The target is a bacterial polymerase beta nucleotidyltransferase domain-containing protein.

Target sequence: MDALDVVLRELRPILQARRARAAYLIGSRARGTAHSTSDIDLIIVAESERPVVERFKDYLAAIVASPVGVDLLVYTPDEFDRMVAEKQPFLAHALDGAKLVYEG

Starting binder: MIKLKKEYIFNSKKDLEKIFKIIDFFLKNKPDYKKLLKDYIKKNPVIVIILVYEVDGKNLYKATFLEGPYPLAQQFSFDPSVEKILNQ

Here is the predicted structure of the unmutated complex.
Amino acid sequence: MDALDVVLRELRPILQARRARAAYLIGSRARGTAHSTSDIDLIIVAESERPVVERFKDYLAAIVASPVGVDLLVYTPDEFDRMVAEKQPFLAHALDGAKLVYEG
Amino acid sequence: MIKLKKEYIFNSKKDLEKIFKIIDFFLKNKPDYKKLLKDYIKKNPVIVIILVYEVDGKNLYKATFLEGPYPLAQQFSFDPSVEKILNQ
């Protein structure tokens, strides 16, 4: 079973329960330059009551299920939309070649 | 069970060299992102928060790089050798 398949299987019910707007696969796996052991890099767009550094806790089941490292950034819709509008360089870099893997 | 054990906070205005070592540690396998982040931090104030969690008897190290309220990068490691950087 592919590591991304494992992570997405665990992640999808969490995204549904939280009514996430979107999740994007980014990084080497999205660009097609990954090895089987490469990290899985994800951006999640969903509302959260948590401070930014704690938002990952809601997705921990997917992180711990992964056979490879997972880098997971959670933006609220307002944060994401603002960063896109401002052409924030890290989000612009991340989204170049990104693949939509969940849409609410 | 996950339990927060320790927190480190670094500011790019004061701790730039340590932050670069932290970037080298967490982003060693992502050279383009590493370069982008280092170049950005030279020009823009960034806060780095390292949280150490205990997960099933092991330490999980989580680095978050923030510009104001927005995360620029977030990386995880179970490798305790990062503590050599954090405790200096």
């Amino acid at each position: 079973m592919d590591a991304l398949d494992v992570v997405l299987r665990e992640l999808r019910p969490i995204l549904q329960a939280r009514r996430a707007r979107a999740a994007y696969l980014i990084g080497s796996r999205a660009r097609g330059t990954a090895h089987s052991t490469s990290d899985i890099d994800l951006i999640i767009v969903a509302e959260s009551e948590r401070p930014v550094v704690e938002r990952f806790k809601d997705y921990l089941a997917a992180i711990v299920a992964s056979p490879v490292g997972v880098d997971l950034l959670v933006y609220t819709p307002d944060e994401f939309d603002r960063m896109v509008a401002e052409k924030q360089p890290f989000l612009a870099h991340a989204l170049d070649g990104a693949k939509l893997v969940y849409e609410g | 069970m996950i339990k927060l054990k320790k927190e480190y906070i670094f500011n790019s205005k004061k701790d730039l060299e340590k932050i670069f070592k932290i970037i080298d540690f967490f982003l060693k396998n992502k050279p383009d992102y590493k370069k982008l982040l280092k170049d950005y931090i030279k020009k823009n104030p960034v806060i780095v928060i390292i949280l150490v969690y205990e997960v099933d008897g092991k330490n999980l190290y989580k680095a978050t790089f923030l510009e104001g309220p927005y995360p620029l990068a977030q990386q995880f490691s179970f490798d305790p050798s990062v503590e050599k950087i954090l405790n200096q």

Every structure and binding effect here is computed, and only experiments could confirm them.

What does K43E do to the starting binder? Computed binding stays about level. This position in the binder's second helix makes no lasting target contact with either side chain, which probably explains why reversing its charge matters so little.

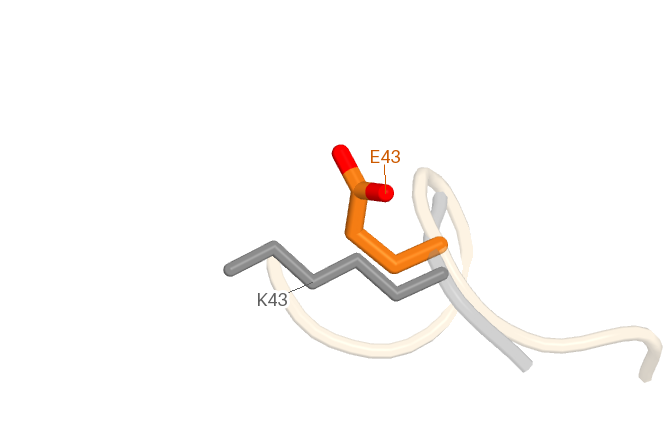
K43E, with no target residue near enough to draw; close-ups show the old side chain in gray, the new in orange and target residues in blue. The close-ups each come from a single predicted structure, whose polar contacts are dashed; the text counts only contacts that most of the models share.

How does L66V fare? It scores about even with the starting design, which remains the incumbent. Leucine, on the binder's third strand, rests against target V52. The shorter valine gives up that contact at no apparent cost.

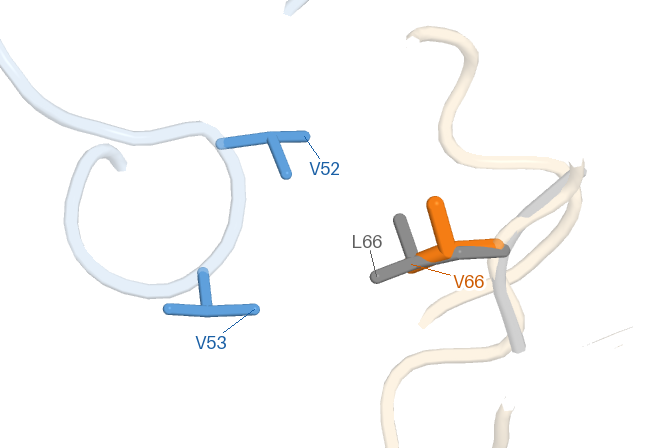
L66V beside target V52 and V53.

What about Q75L? Predicted affinity is much higher, and this mutant becomes the incumbent. Glutamine, on the binder's fourth strand, only grazes target D71, whereas leucine settles against it. Leucine cannot pair with the aspartate's charge, so the benefit may come from a closer fit.

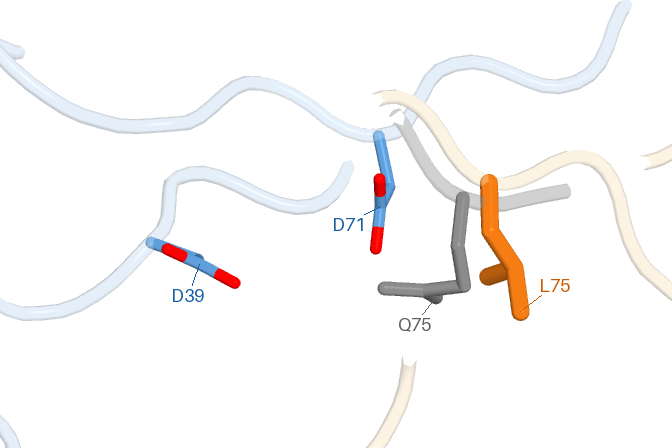
Q75L with target D39 and D71.

What happens with L60V in the binder? Computed binding drops sharply. The third-strand leucine just brushes target F56 and the target's own L60, and valine loses even that. Binder I2 also parts from target F56, and binder F76 from target D71, suggesting that the leucine helps position other interface residues.

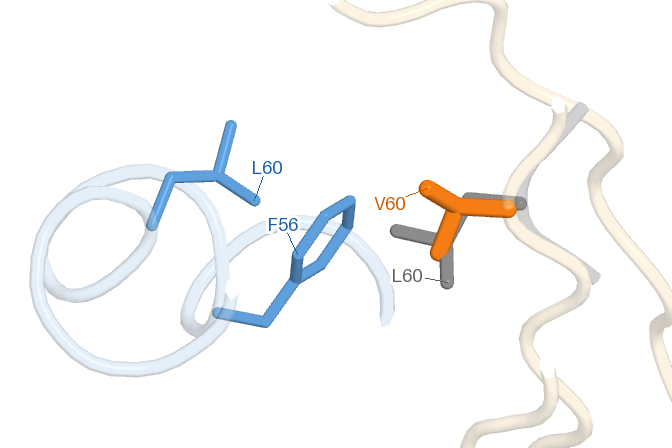
Binder L60V near target F56 and L60.

How does F76H compare? It underperforms the incumbent in silico. The fourth-strand phenylalanine nestles among target F56, I63, D71 and L72, with a backbone hydrogen bond to D71. Histidine keeps that bond but shifts toward target G69 and V70, adding hydrogen bonds to D71 and the V70 backbone. These apparently cannot repay the lost hydrophobic packing.

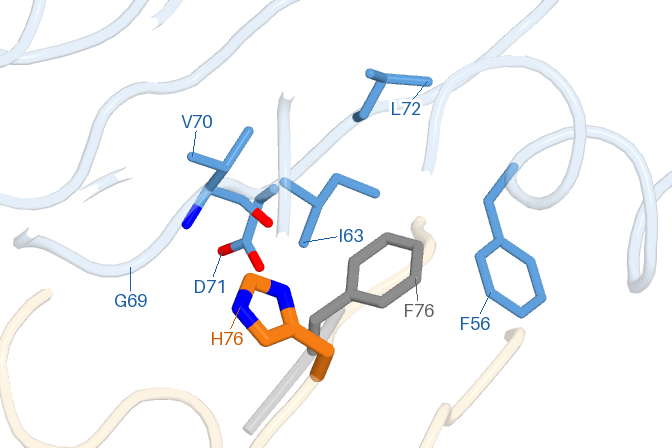
F76H among target F56, I63, G69, V70, D71 and L72.

Does Y33N change anything? Predicted affinity hardly moves. Tyrosine, in the binder's second helix, lies against target H93, which asparagine only skims. That ring contact seems dispensable.

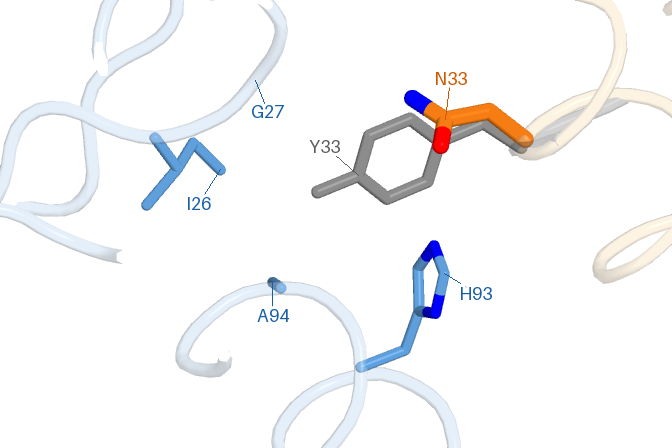
Y33N with target I26, G27, H93 and A94.

Where does F76L land? It scores below the incumbent. Leucine retains target I63 and the backbone bond to D71, but no longer lies against target F56, D71 or L72. Being hydrophobic is seemingly not enough here without the ring's breadth.

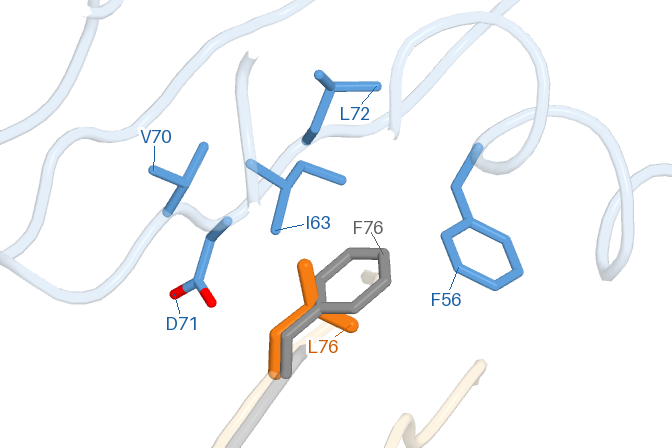
F76L among target F56, I63, V70, D71 and L72.

What does Y33F do? Computed binding is essentially unchanged, so the mutation is not kept. Phenylalanine holds on to target H93 and also meets F90, but neither that contact nor the missing hydroxyl seems to count for much.

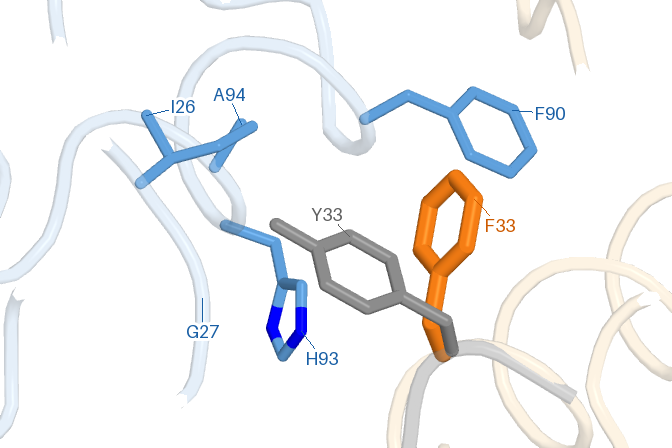
Y33F with target I26, G27, F90, H93 and A94.

And F76R? This mutant is predicted to bind far more weakly. Arginine abandons target F56, I63 and L72 and forms salt bridges with target D39 and D71. Meanwhile, binder K30 loses its own bridge to D39. The new charge may simply compete with an existing one while leaving the hydrophobic patch uncovered.

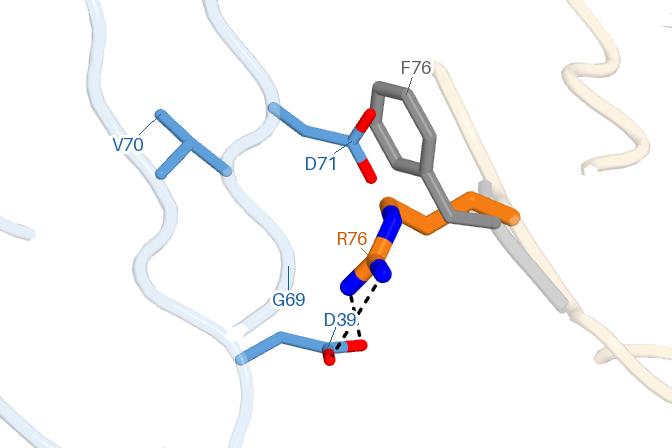
F76R with target D39, G69, V70 and D71, the old binder overlaid on the new pose.

How does I2K perform? It scores far below the incumbent. Isoleucine, on the binder's first strand, covers target F56 and L60, while lysine finds no stable partner. A charged side chain is probably a poor match for this oily surface.

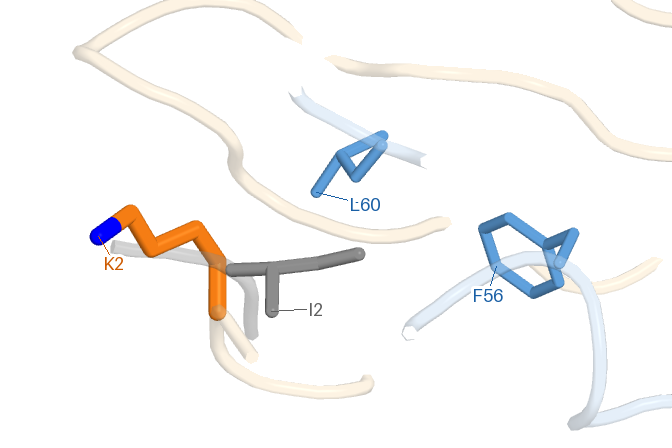
I2K beside target F56 and L60.

What is the effect of K30M? Predicted affinity is much lower. From a binder loop, lysine forms salt bridges with target D39, D41 and D71. Methionine has a similar length and still touches D39 and D41, but it is neutral, so the lost charge pairing is the likely cause.

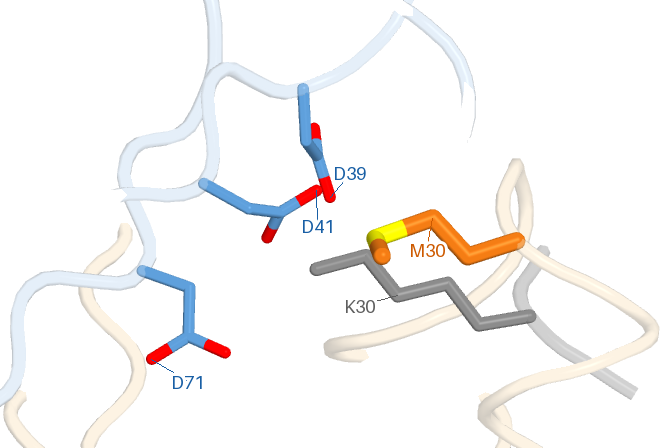
K30M facing target D39, D41 and D71.

What comes of P71K? It underperforms badly in silico. The fourth-strand proline tucks against target V52, L73 and Y75 and makes a backbone hydrogen bond to Y75. Its compact ring may suit that nonpolar spot, but the mutant's binding position cannot be modelled reliably, so the explanation is uncertain.

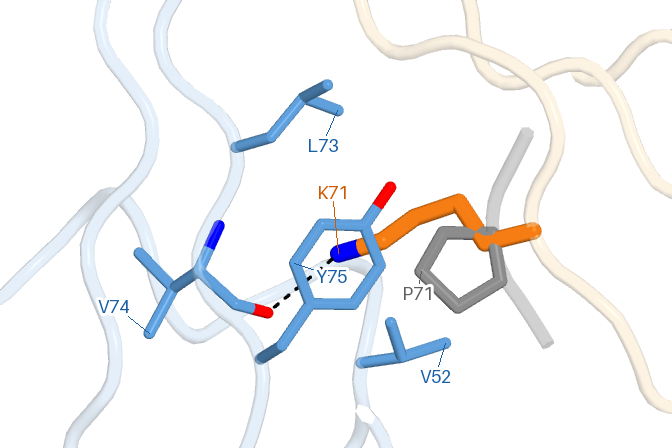
P71K with target V52, L73, V74 and Y75.

How does L66M do? Computed binding goes up, and the mutation joins Q75L in the incumbent. In the Q75L design, binder L66 makes only glancing contact with target V52, whereas the longer, flexible methionine rests firmly on it. Since valine shed that contact harmlessly, methionine may offer a fit that neither branched side chain achieves.

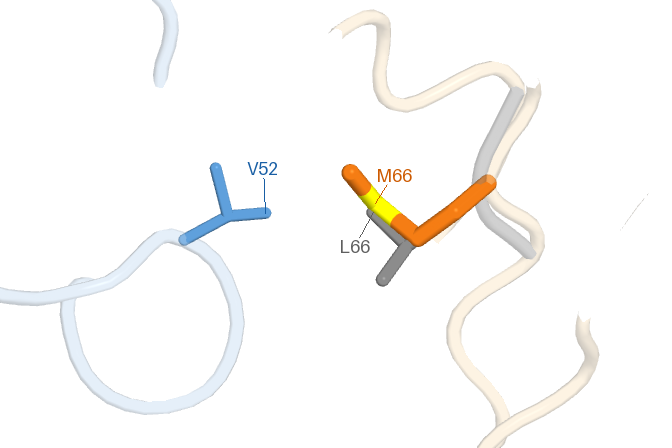
L66M beside target V52.

What does Y33F do alongside Q75L/L66M? It scores on a par with the incumbent, and tyrosine stays. Here tyrosine sits only loosely by target F90 and H93, while phenylalanine leans on F90. Once more, the position appears tolerant.

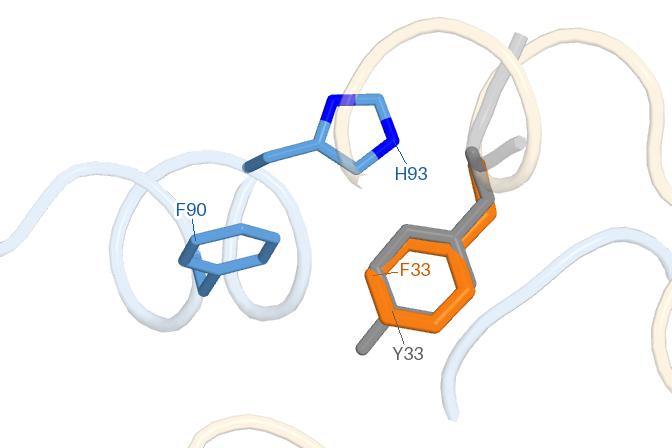
Y33F near target F90 and H93.

What about F76K? Computed binding falls steeply. Like arginine, lysine leaves target F56, I63 and L72 and bridges to target D39, which binder K30 releases. All the replacements tried here sacrifice hydrophobic contact, and the positively charged ones cost the most.

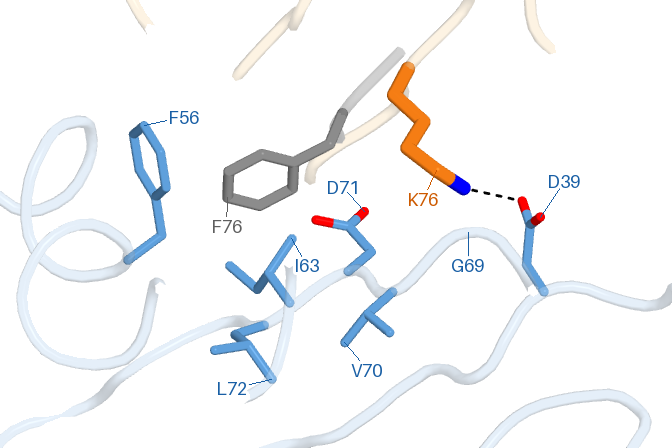
F76K among target D39, F56, I63, G69, V70, D71 and L72.

How does K30R compare? It is predicted to bind much more weakly. Arginine keeps the salt bridges to target D39, D41 and D71, so the contacts do not explain the loss. Taken with K30M, this suggests the site needs lysine's shape as well as its charge.

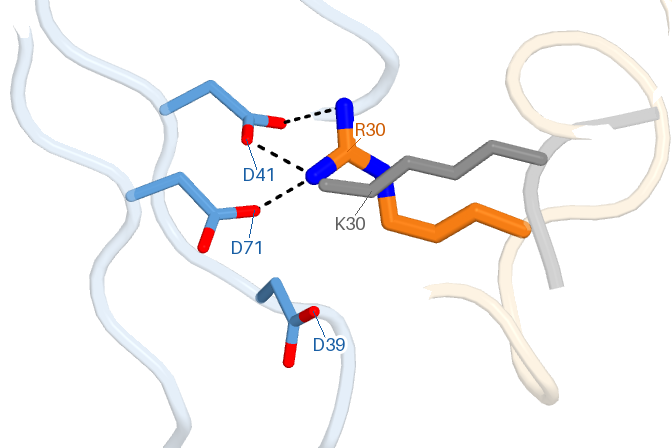
K30R facing target D39, D41 and D71.

What happens with K62R? It falls far below the incumbent in silico. The third-strand lysine touches target F56 and hydrogen-bonds to the backbone of target V53. Arginine does both and also presses against V53, while binder L51 loses its hold on that residue. The bulkier side chain may be crowding the site.

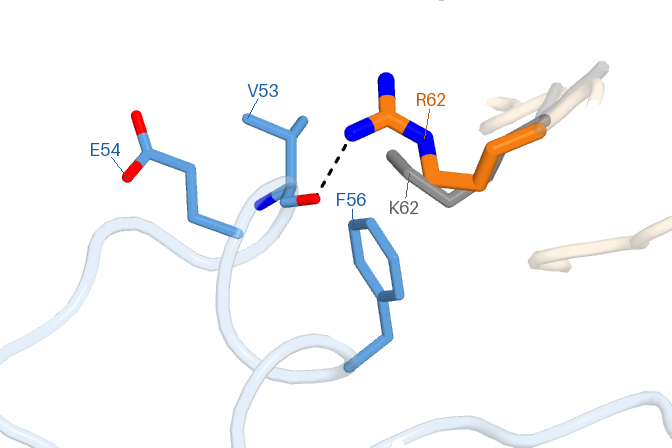
K62R with target V53, E54 and F56.

And K62V? Predicted affinity is higher, and the mutant takes over as incumbent. Valine gives up the hydrogen bond to target V53 but stays against target F56. Elsewhere, binder Y40 gains a hydrogen bond to target Q88, and binder Y33 and Y70 meet target F90 and E79, respectively. Given the arginine result, a small nonpolar side chain probably fits here more comfortably than a long charged one.

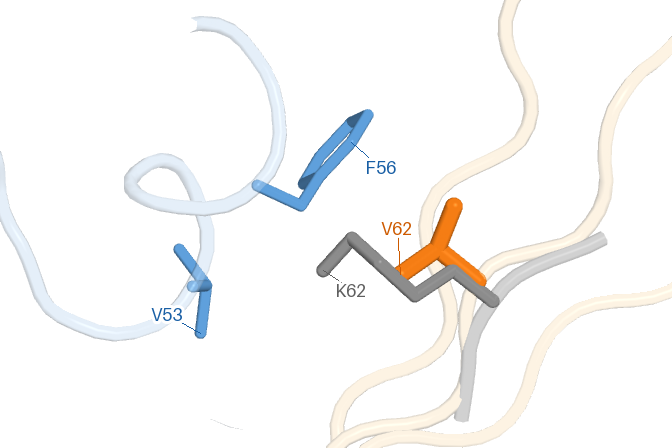
K62V beside target V53 and F56.

The best design overall is K62V/L66M/Q75L. It has a confidently modelled interface and is predicted to bind far more tightly than the starting binder.

Final binder: MIKLKKEYIFNSKKDLEKIFKIIDFFLKNKPDYKKLLKDYIKKNPVIVIILVYEVDGKNLYVATFMEGPYPLAQLFSFDPSVEKILNQ

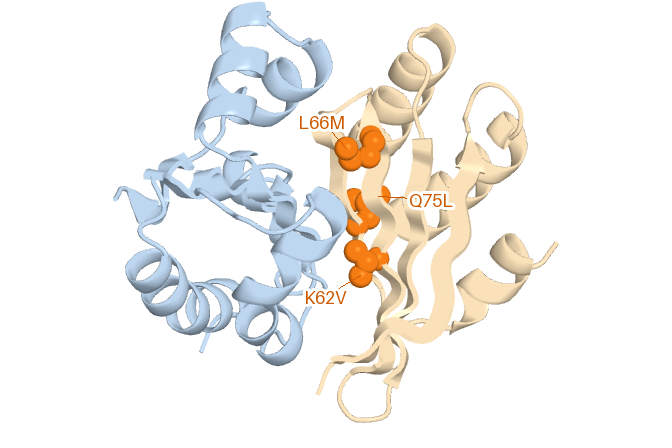
The final complex, with the target in pale blue, the binder in pale orange and the K62V, L66M and Q75L side chains as orange spheres.

So what does this target want? The predictions favor nonpolar cover around target F56, L60, I63 and L72: isoleucine at binder position 2, a compact valine at 62 and phenylalanine at 76, with leucine at 60 apparently in support. They also favor methionine at 66 against target V52, leucine at 75 against target D71, and proline over lysine at 71. For the acidic cluster of target D39, D41 and D71, the preferred partner is lysine at binder position 30.

Binder L36, L37, Y40 and L72 cover the area around target F90 in the model, though their importance is untested. Positions 33 and 43 tolerate the changes tried. The predictions argue against lysine at 2, arginine at 62, shortening binder L60 and replacing binder K30, even with arginine. They also warn against trading the hydrophobic packing of binder F76 for extra hydrogen bonds or salt bridges.